A histidine on a short helix, with leucines for neighbours, gives today's binding site its character: it offers a ring to pack against and nitrogens for hydrogen bonds. Our target is the chemotaxis-specific methylesterase CheB from candidate division NC10 bacterium CSP1-5, or possibly one domain of it.

Here is the target: MKKIKILLANRPRMLREVVREIIEAQPDMEVVGEVPDPVELLVAVKDTVADAVILDLEDSEEPGLASHLLAGYPNLTIVGLAPNGKTAFVRPGRREIVDPTGANILSALRQASMSPCSSEEQVKKGESP

And here is our starting design, a 63-residue minibinder: NRIEIQRVVRLPRGIFAVRYRDIDGDEIVPRFLYPSGSAEDVNGRRFPRPPRALRRAHARLIQ

Co-folded model of the target and the binder:
Amino acid sequence: MKKIKILLANRPRMLREVVREIIEAQPDMEVVGEVPDPVELLVAVKDTVADAVILDLEDSEEPGLASHLLAGYPNLTIVGLAPNGKTAFVRPGRREIVDPTGANILSALRQASMSPCSSEEQVKKGESP
Amino acid sequence: NRIEIQRVVRLPRGIFAVRYRDIDGDEIVPRFLYPSGSAEDVNGRRFPRPPRALRRAHARLIQ
Repeated sequence: MKKIKILLANRPRMLREVVREIIEAQPDMEVVGEVPDPVELLVAVKDTVADAVILDLEDSEEPGLASHLLAGYPNLTIVGLAPNGKTAFVRPGRREIVDPTGANILSALRQASMSPCSSEEQVKKGESP
Repeated sequence: NRIEIQRVVRLPRGIFAVRYRDIDGDEIVPRFLYPSGSAEDVNGRRFPRPPRALRRAHARLIQ
């Protein structure tokens, strides 16, 4: 099974170290680089063939760095994390606010990788074909 | 200010992403150079008239 290849681009070193430890504990993930500089990140995504990048929340805002990453790499998953740990979201597509525990970051990475379309139960609609 | 271009990445639509060093090291500077001559930072802030040193570097890249 292929590992999810992740680049770490958060500028605070302590945050990158925490996230690296969480990811490297997972058998289905690997950190393929740490690249806090935005221009070097654009090169590194191509060079590493990364599946996802994790960067600071403000760097993941549209417009800006995230838009240029997605324009060049439309299949890339971007996870933005606030330095205070209170906010995260996933791109492309829907913005989510997640309590950013390690488990929530991992869940977001796995979910974005596996299912580009949201799966939702249809109990409320009550349809029965 | 004097700048040293360290990396250039060509993006779609004629945009250059540039990493450069301001020799003095103090200024906030754009990272994306548009064909129009305007620039943009990593947060999407636009600079219709980027600093002169960056405009000169951009002109050299277009050549």

The structures and binding effects, however plausible, are computed and not measured.

That histidine is the target's H68. The binder surrounds it with L11, I15, F32 and E40, while binder R7 and R19 form salt bridges on a second helix, at the target's D37 and E40. We compare each mutant with the reference, meaning the best design so far.

We begin with F32H. Binder F32 sits on the third strand and packs against target L65 and H68. The substitution is predicted to be deleterious, and we keep the starting design. The mutant has no reliable placement on the target, but a smaller, more polar ring is probably a poorer partner for leucine.

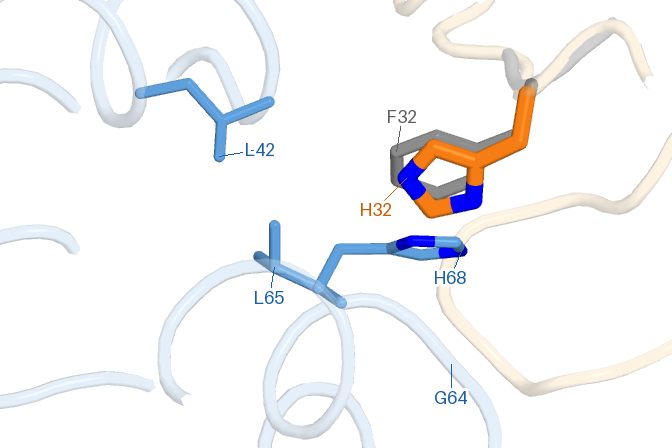
F32H overlaid on the reference pose near target L65 and H68, with the old side chain gray, the new one orange and target residues blue. Throughout, dashed lines are the polar contacts of just the one model drawn; the text follows the consensus of the predictions, so the two can differ.

F32N puts an amide in place of that same ring over target L65 and H68. Predicted binding is reduced, and no dependable pose emerges. Again, the likely cost is a loss of nonpolar surface.

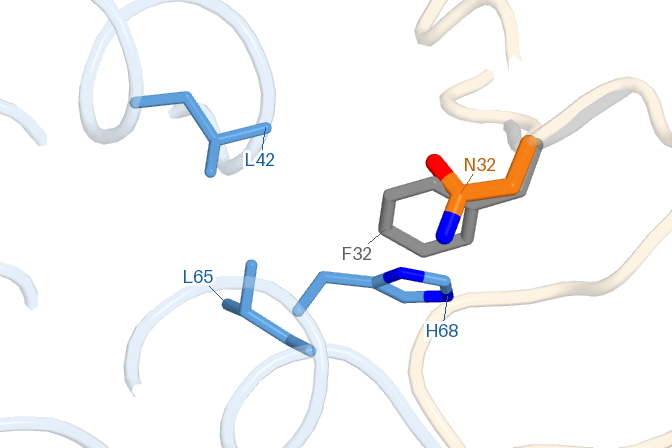
F32N overlaid on the reference pose, with target L42, L65 and H68.

On the second strand we try R19Y. The binder's arginine lies against target D37 and V39 and forms salt bridges with target D37 and E40. This mutant underperforms in silico, so the reference stands. Its docking is uncertain, though tyrosine presumably cannot replace a positive charge between two carboxylates.

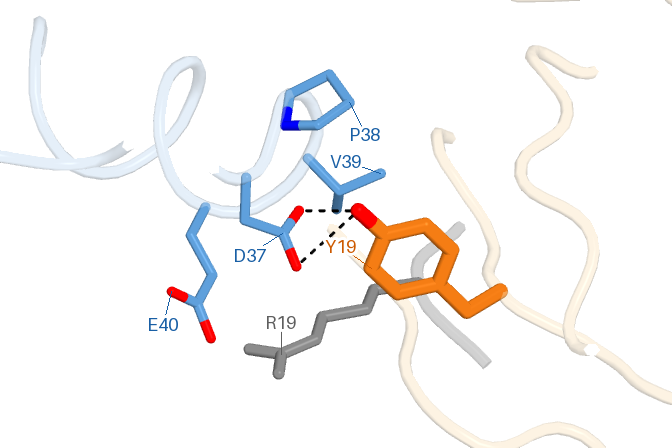
R19Y beside target D37, P38, V39 and E40.

V42T/N43T changes a binder loop. V42 packs on target P38 and makes a backbone-to-backbone hydrogen bond with L65, while N43 only grazes target E58, D59, P63 and G64. The modelled interface improves greatly, and this becomes the reference. T42 keeps the old contacts, adds packing on target L65, and hydrogen-bonds to target R11 and D59; T43 settles against target E58. Threonine has valine's branched shape but carries a hydroxyl, which plausibly suits a spot where nonpolar and charged groups meet. We cannot divide the credit between the two substitutions.

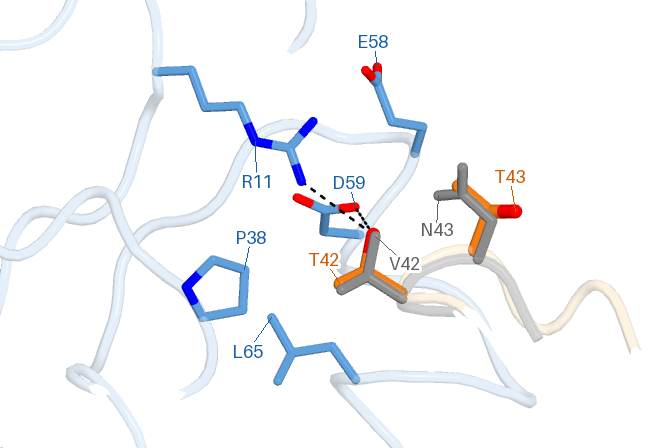
V42T/N43T with target R11, P38, E58, D59 and L65.

Now consider P12L, on the first strand, where the binder's proline has no consistent contact with the target. Predicted binding is improved, and we carry the leucine forward. It just brushes target A71 and G72. That little contact may help, or the strand may be more comfortable without proline.

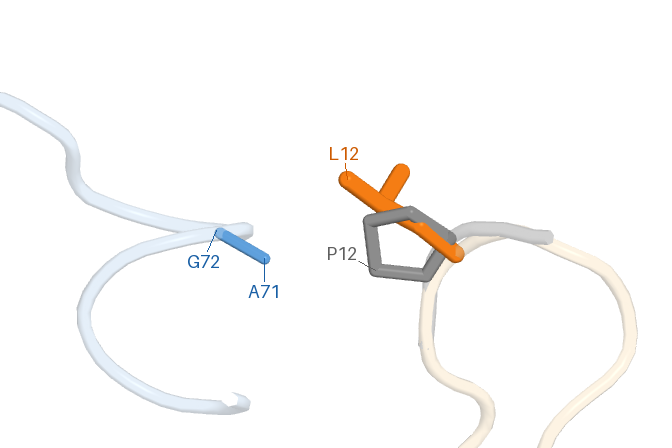
P12L near target A71 and G72.

P30A replaces a third-strand proline that rests on target P38. The modelled interface deteriorates sharply, and P30 stays. With no trustworthy pose, we can only infer that the ring supplies useful packing, a useful backbone shape, or both.

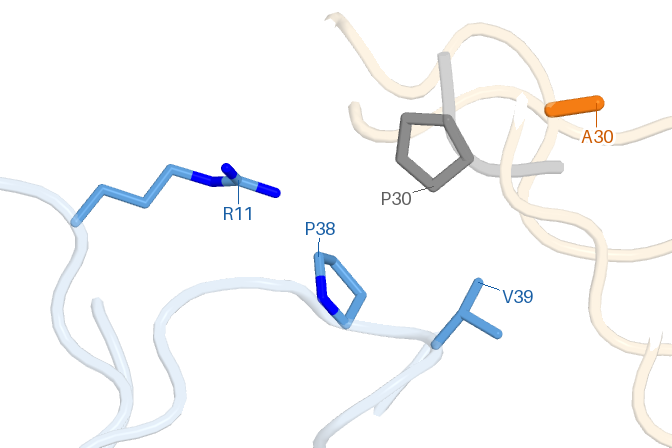
P30A overlaid on the reference pose, with target R11, P38 and V39.

In the binder's helix we have A57F, at an alanine with no steady target contact. The mutant outperforms the reference in silico and takes its place. Phenylalanine makes no steady contact either, and binder R19 loses its packing against target E40, though the salt bridge remains. The contacts do not explain this gain.

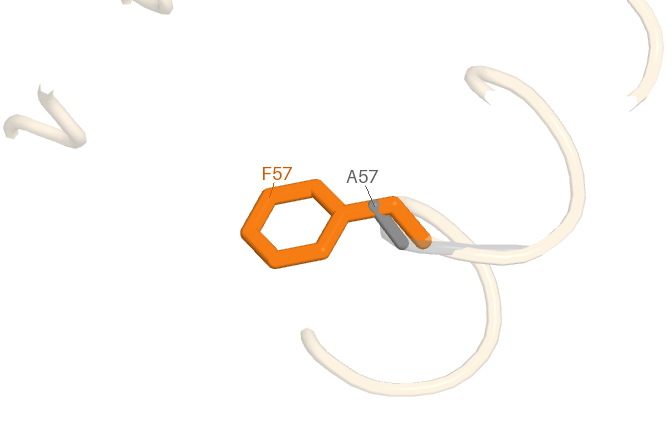
A57F, with no target residue close enough to draw.

F32Y/Y34S takes us back to the third strand. In our current reference, binder F32 packs on target L42, L65 and H68, and binder Y34 hydrogen-bonds to H68. The pair is predicted to be strongly deleterious, and we leave it behind. The model cannot place it with confidence. An added hydroxyl may sit badly among leucines, and serine may be too short to reach the histidine; either could be responsible.

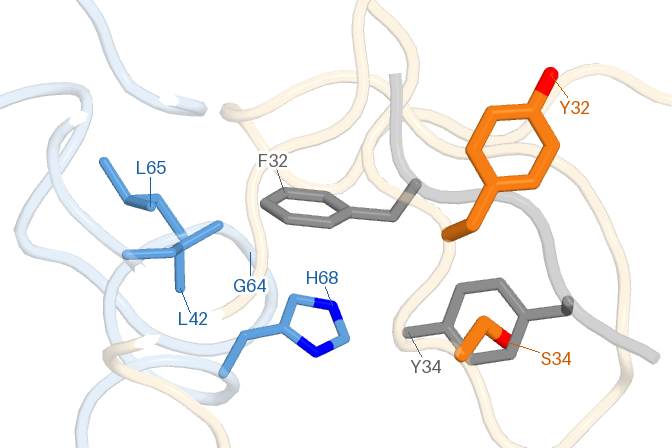
F32Y/Y34S overlaid on the reference pose, with target L42, G64, L65 and H68.

What about L11M/A17G? Binder L11, on the first strand, packs against target L42 and H68, and A17, on the second, against target V39. This mutant is far inferior by the score and is dropped. No convincing complex appears. Methionine is more flexible than leucine, and glycine removes a methyl group while loosening the strand, so both could contribute.

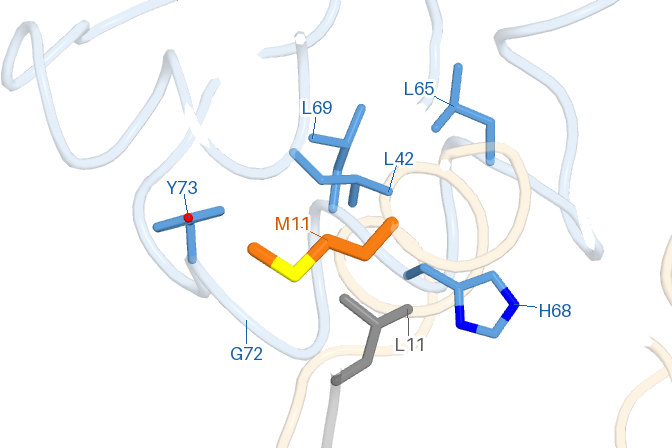
L11M, from L11M/A17G, overlaid on the reference pose near target L42, L65 and H68.

R7K/D41N involves two charged binder residues. R7, on the first strand, packs on target V39 and E40 and forms a salt bridge with the latter; D41, on the fourth, scarcely reaches target G64. Predicted binding is greatly reduced, and the reference holds. The pose is unresolved. Lysine keeps the charge but changes its reach and geometry, although a double mutant cannot tell us whether that matters.

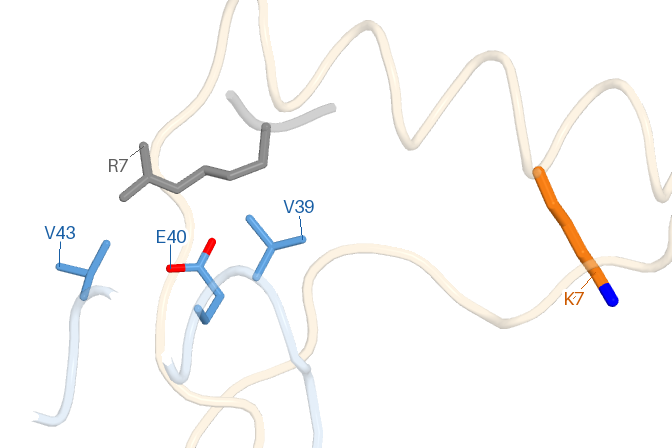
R7K, from R7K/D41N, overlaid on the reference pose with target V39, E40 and V43.

So what does D41N do alone, given the aspartate's glancing contact with target G64? It too underperforms badly in silico, again without a reliable pose. This substitution is sufficient for a large loss, so we cannot blame the previous result on R7K. So faint a contact explains little; perhaps the carboxylate supports the binder's own structure.

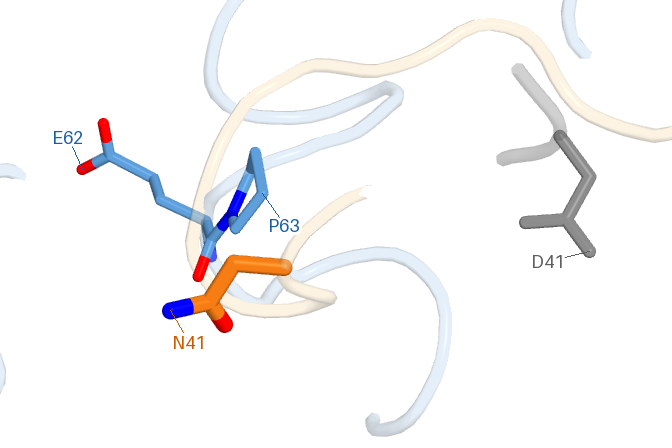
D41N overlaid on the reference pose near target E62 and P63.

In F32V/G44N we change the ring that covers target L42, L65 and H68, together with a fifth-strand glycine that skims target P63 and G64. The modelled interface deteriorates severely, and we keep neither substitution. There is no secure docking to inspect. Valine may be too small to span the patch, or position 44 may need glycine's backbone freedom.

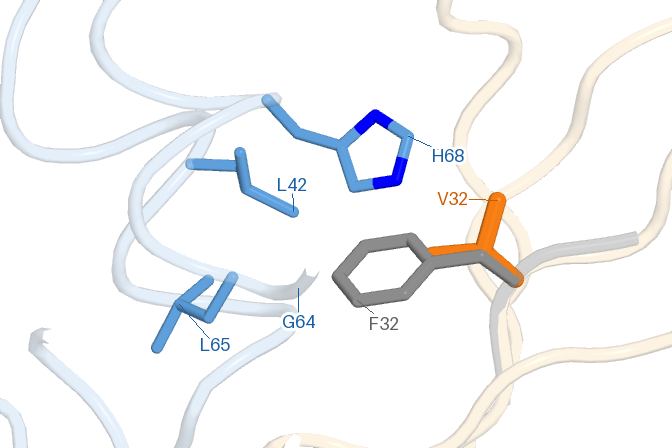
F32V, from F32V/G44N, overlaid on the reference pose with target L42, G64, L65 and H68.

G25R sits in a binder loop, where the glycine makes no lasting target contact. It is predicted to be highly deleterious and is set aside. The mutant lacks a credible pose, and contacts offer no explanation, though the turn may require a conformation that favors glycine.

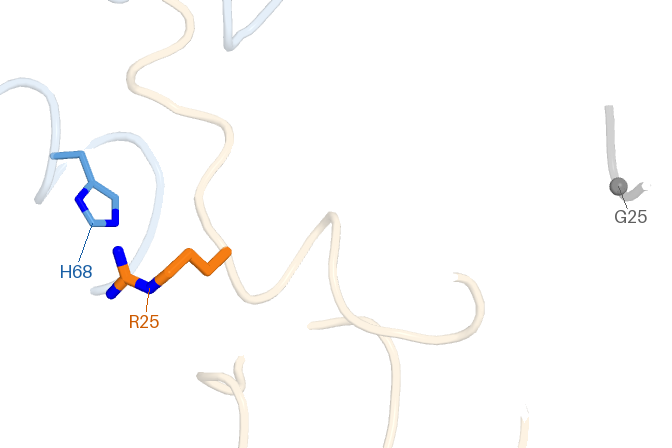
G25R overlaid on the reference pose, with target H68.

V18I/G44S combines two peripheral binder positions: V18, on the second strand, lightly touches target V39, and G44 lightly touches target P63 and G64. Predicted binding is much reduced, so the reference remains. Once more the placement is uncertain. Both mutants that replace G44 fare poorly, which hints at a need for glycine, but each carries another substitution.

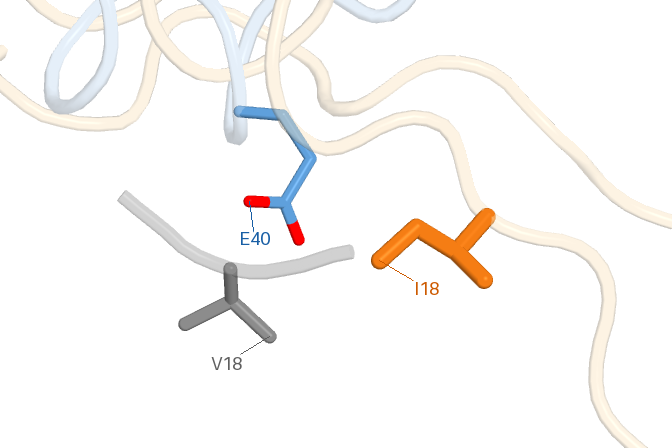
V18I, from V18I/G44S, overlaid on the reference pose near target E40.

With Y34P, we replace the third-strand tyrosine that hydrogen-bonds to target H68. By the score it is greatly inferior, and tyrosine stays. No well-defined complex results. Proline cannot supply that side-chain hydrogen bond and may also distort the strand, so the bond need not be the whole story.

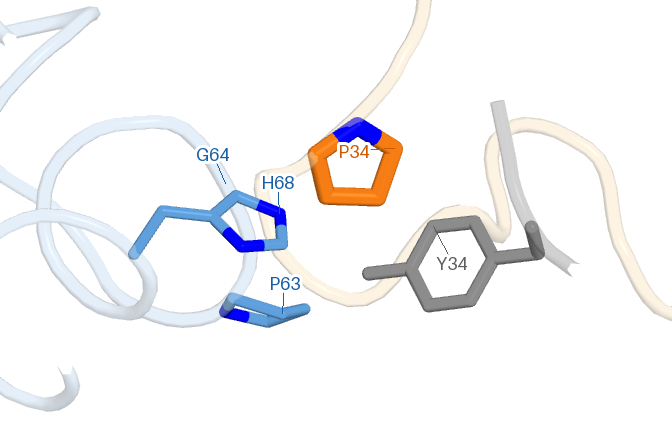
Y34P overlaid on the reference pose, with target P63, G64 and H68.

F16Y adds a hydroxyl to a second-strand ring that has no regular contact with the target. The mutant underperforms in silico, and we retain phenylalanine. Tyrosine makes no regular contact either, so any explanation probably lies within the binder.

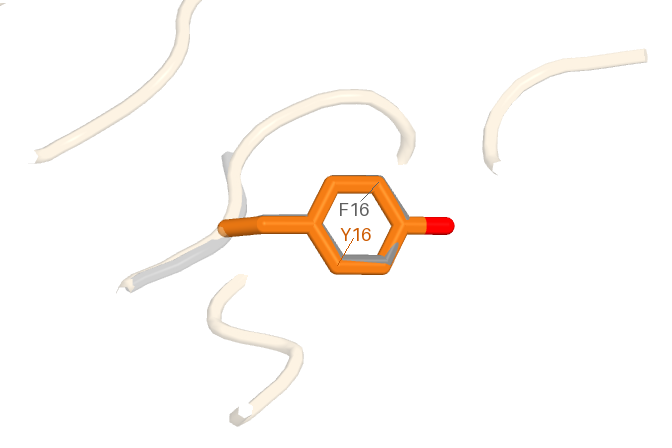
F16Y, with no target residue near enough to show.

Our best design therefore carries P12L/V42T/N43T/A57F. It is far superior to the start by the score, and its interface is predicted with confidence.

Here is its sequence: NRIEIQRVVRLLRGIFAVRYRDIDGDEIVPRFLYPSGSAEDTTGRRFPRPPRALRRFHARLIQ

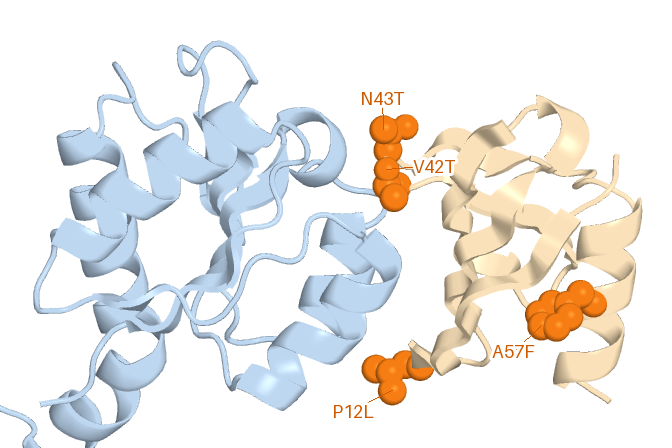
The whole final complex, with the target pale blue, the binder pale orange and the side chains that differ from the start as orange spheres.

So what does this target want? The predictions favor nonpolar cover around its L42, L65 and H68, supplied by binder L11, I15 and especially F32, with binder Y34 and E40 hydrogen-bonding to the histidine. On the other helix, they favor arginines at binder positions 7 and 19 facing the acidic residues, with direct evidence only for R19. Binder V9 and A17 pack on target V39, and P30 on target P38. In the loop, they favor the threonine pair, with T42 bonding to target D59 and the L65 backbone, and T43 resting on target E58.

The predictions argue against polar replacements for binder F32, against R19Y, P30A or Y34P, and against treating residues with little contact as free to change. L12 and F57 are favored, and F16, G25, D41 and possibly G44 are best kept, even though they touch the target faintly or not at all.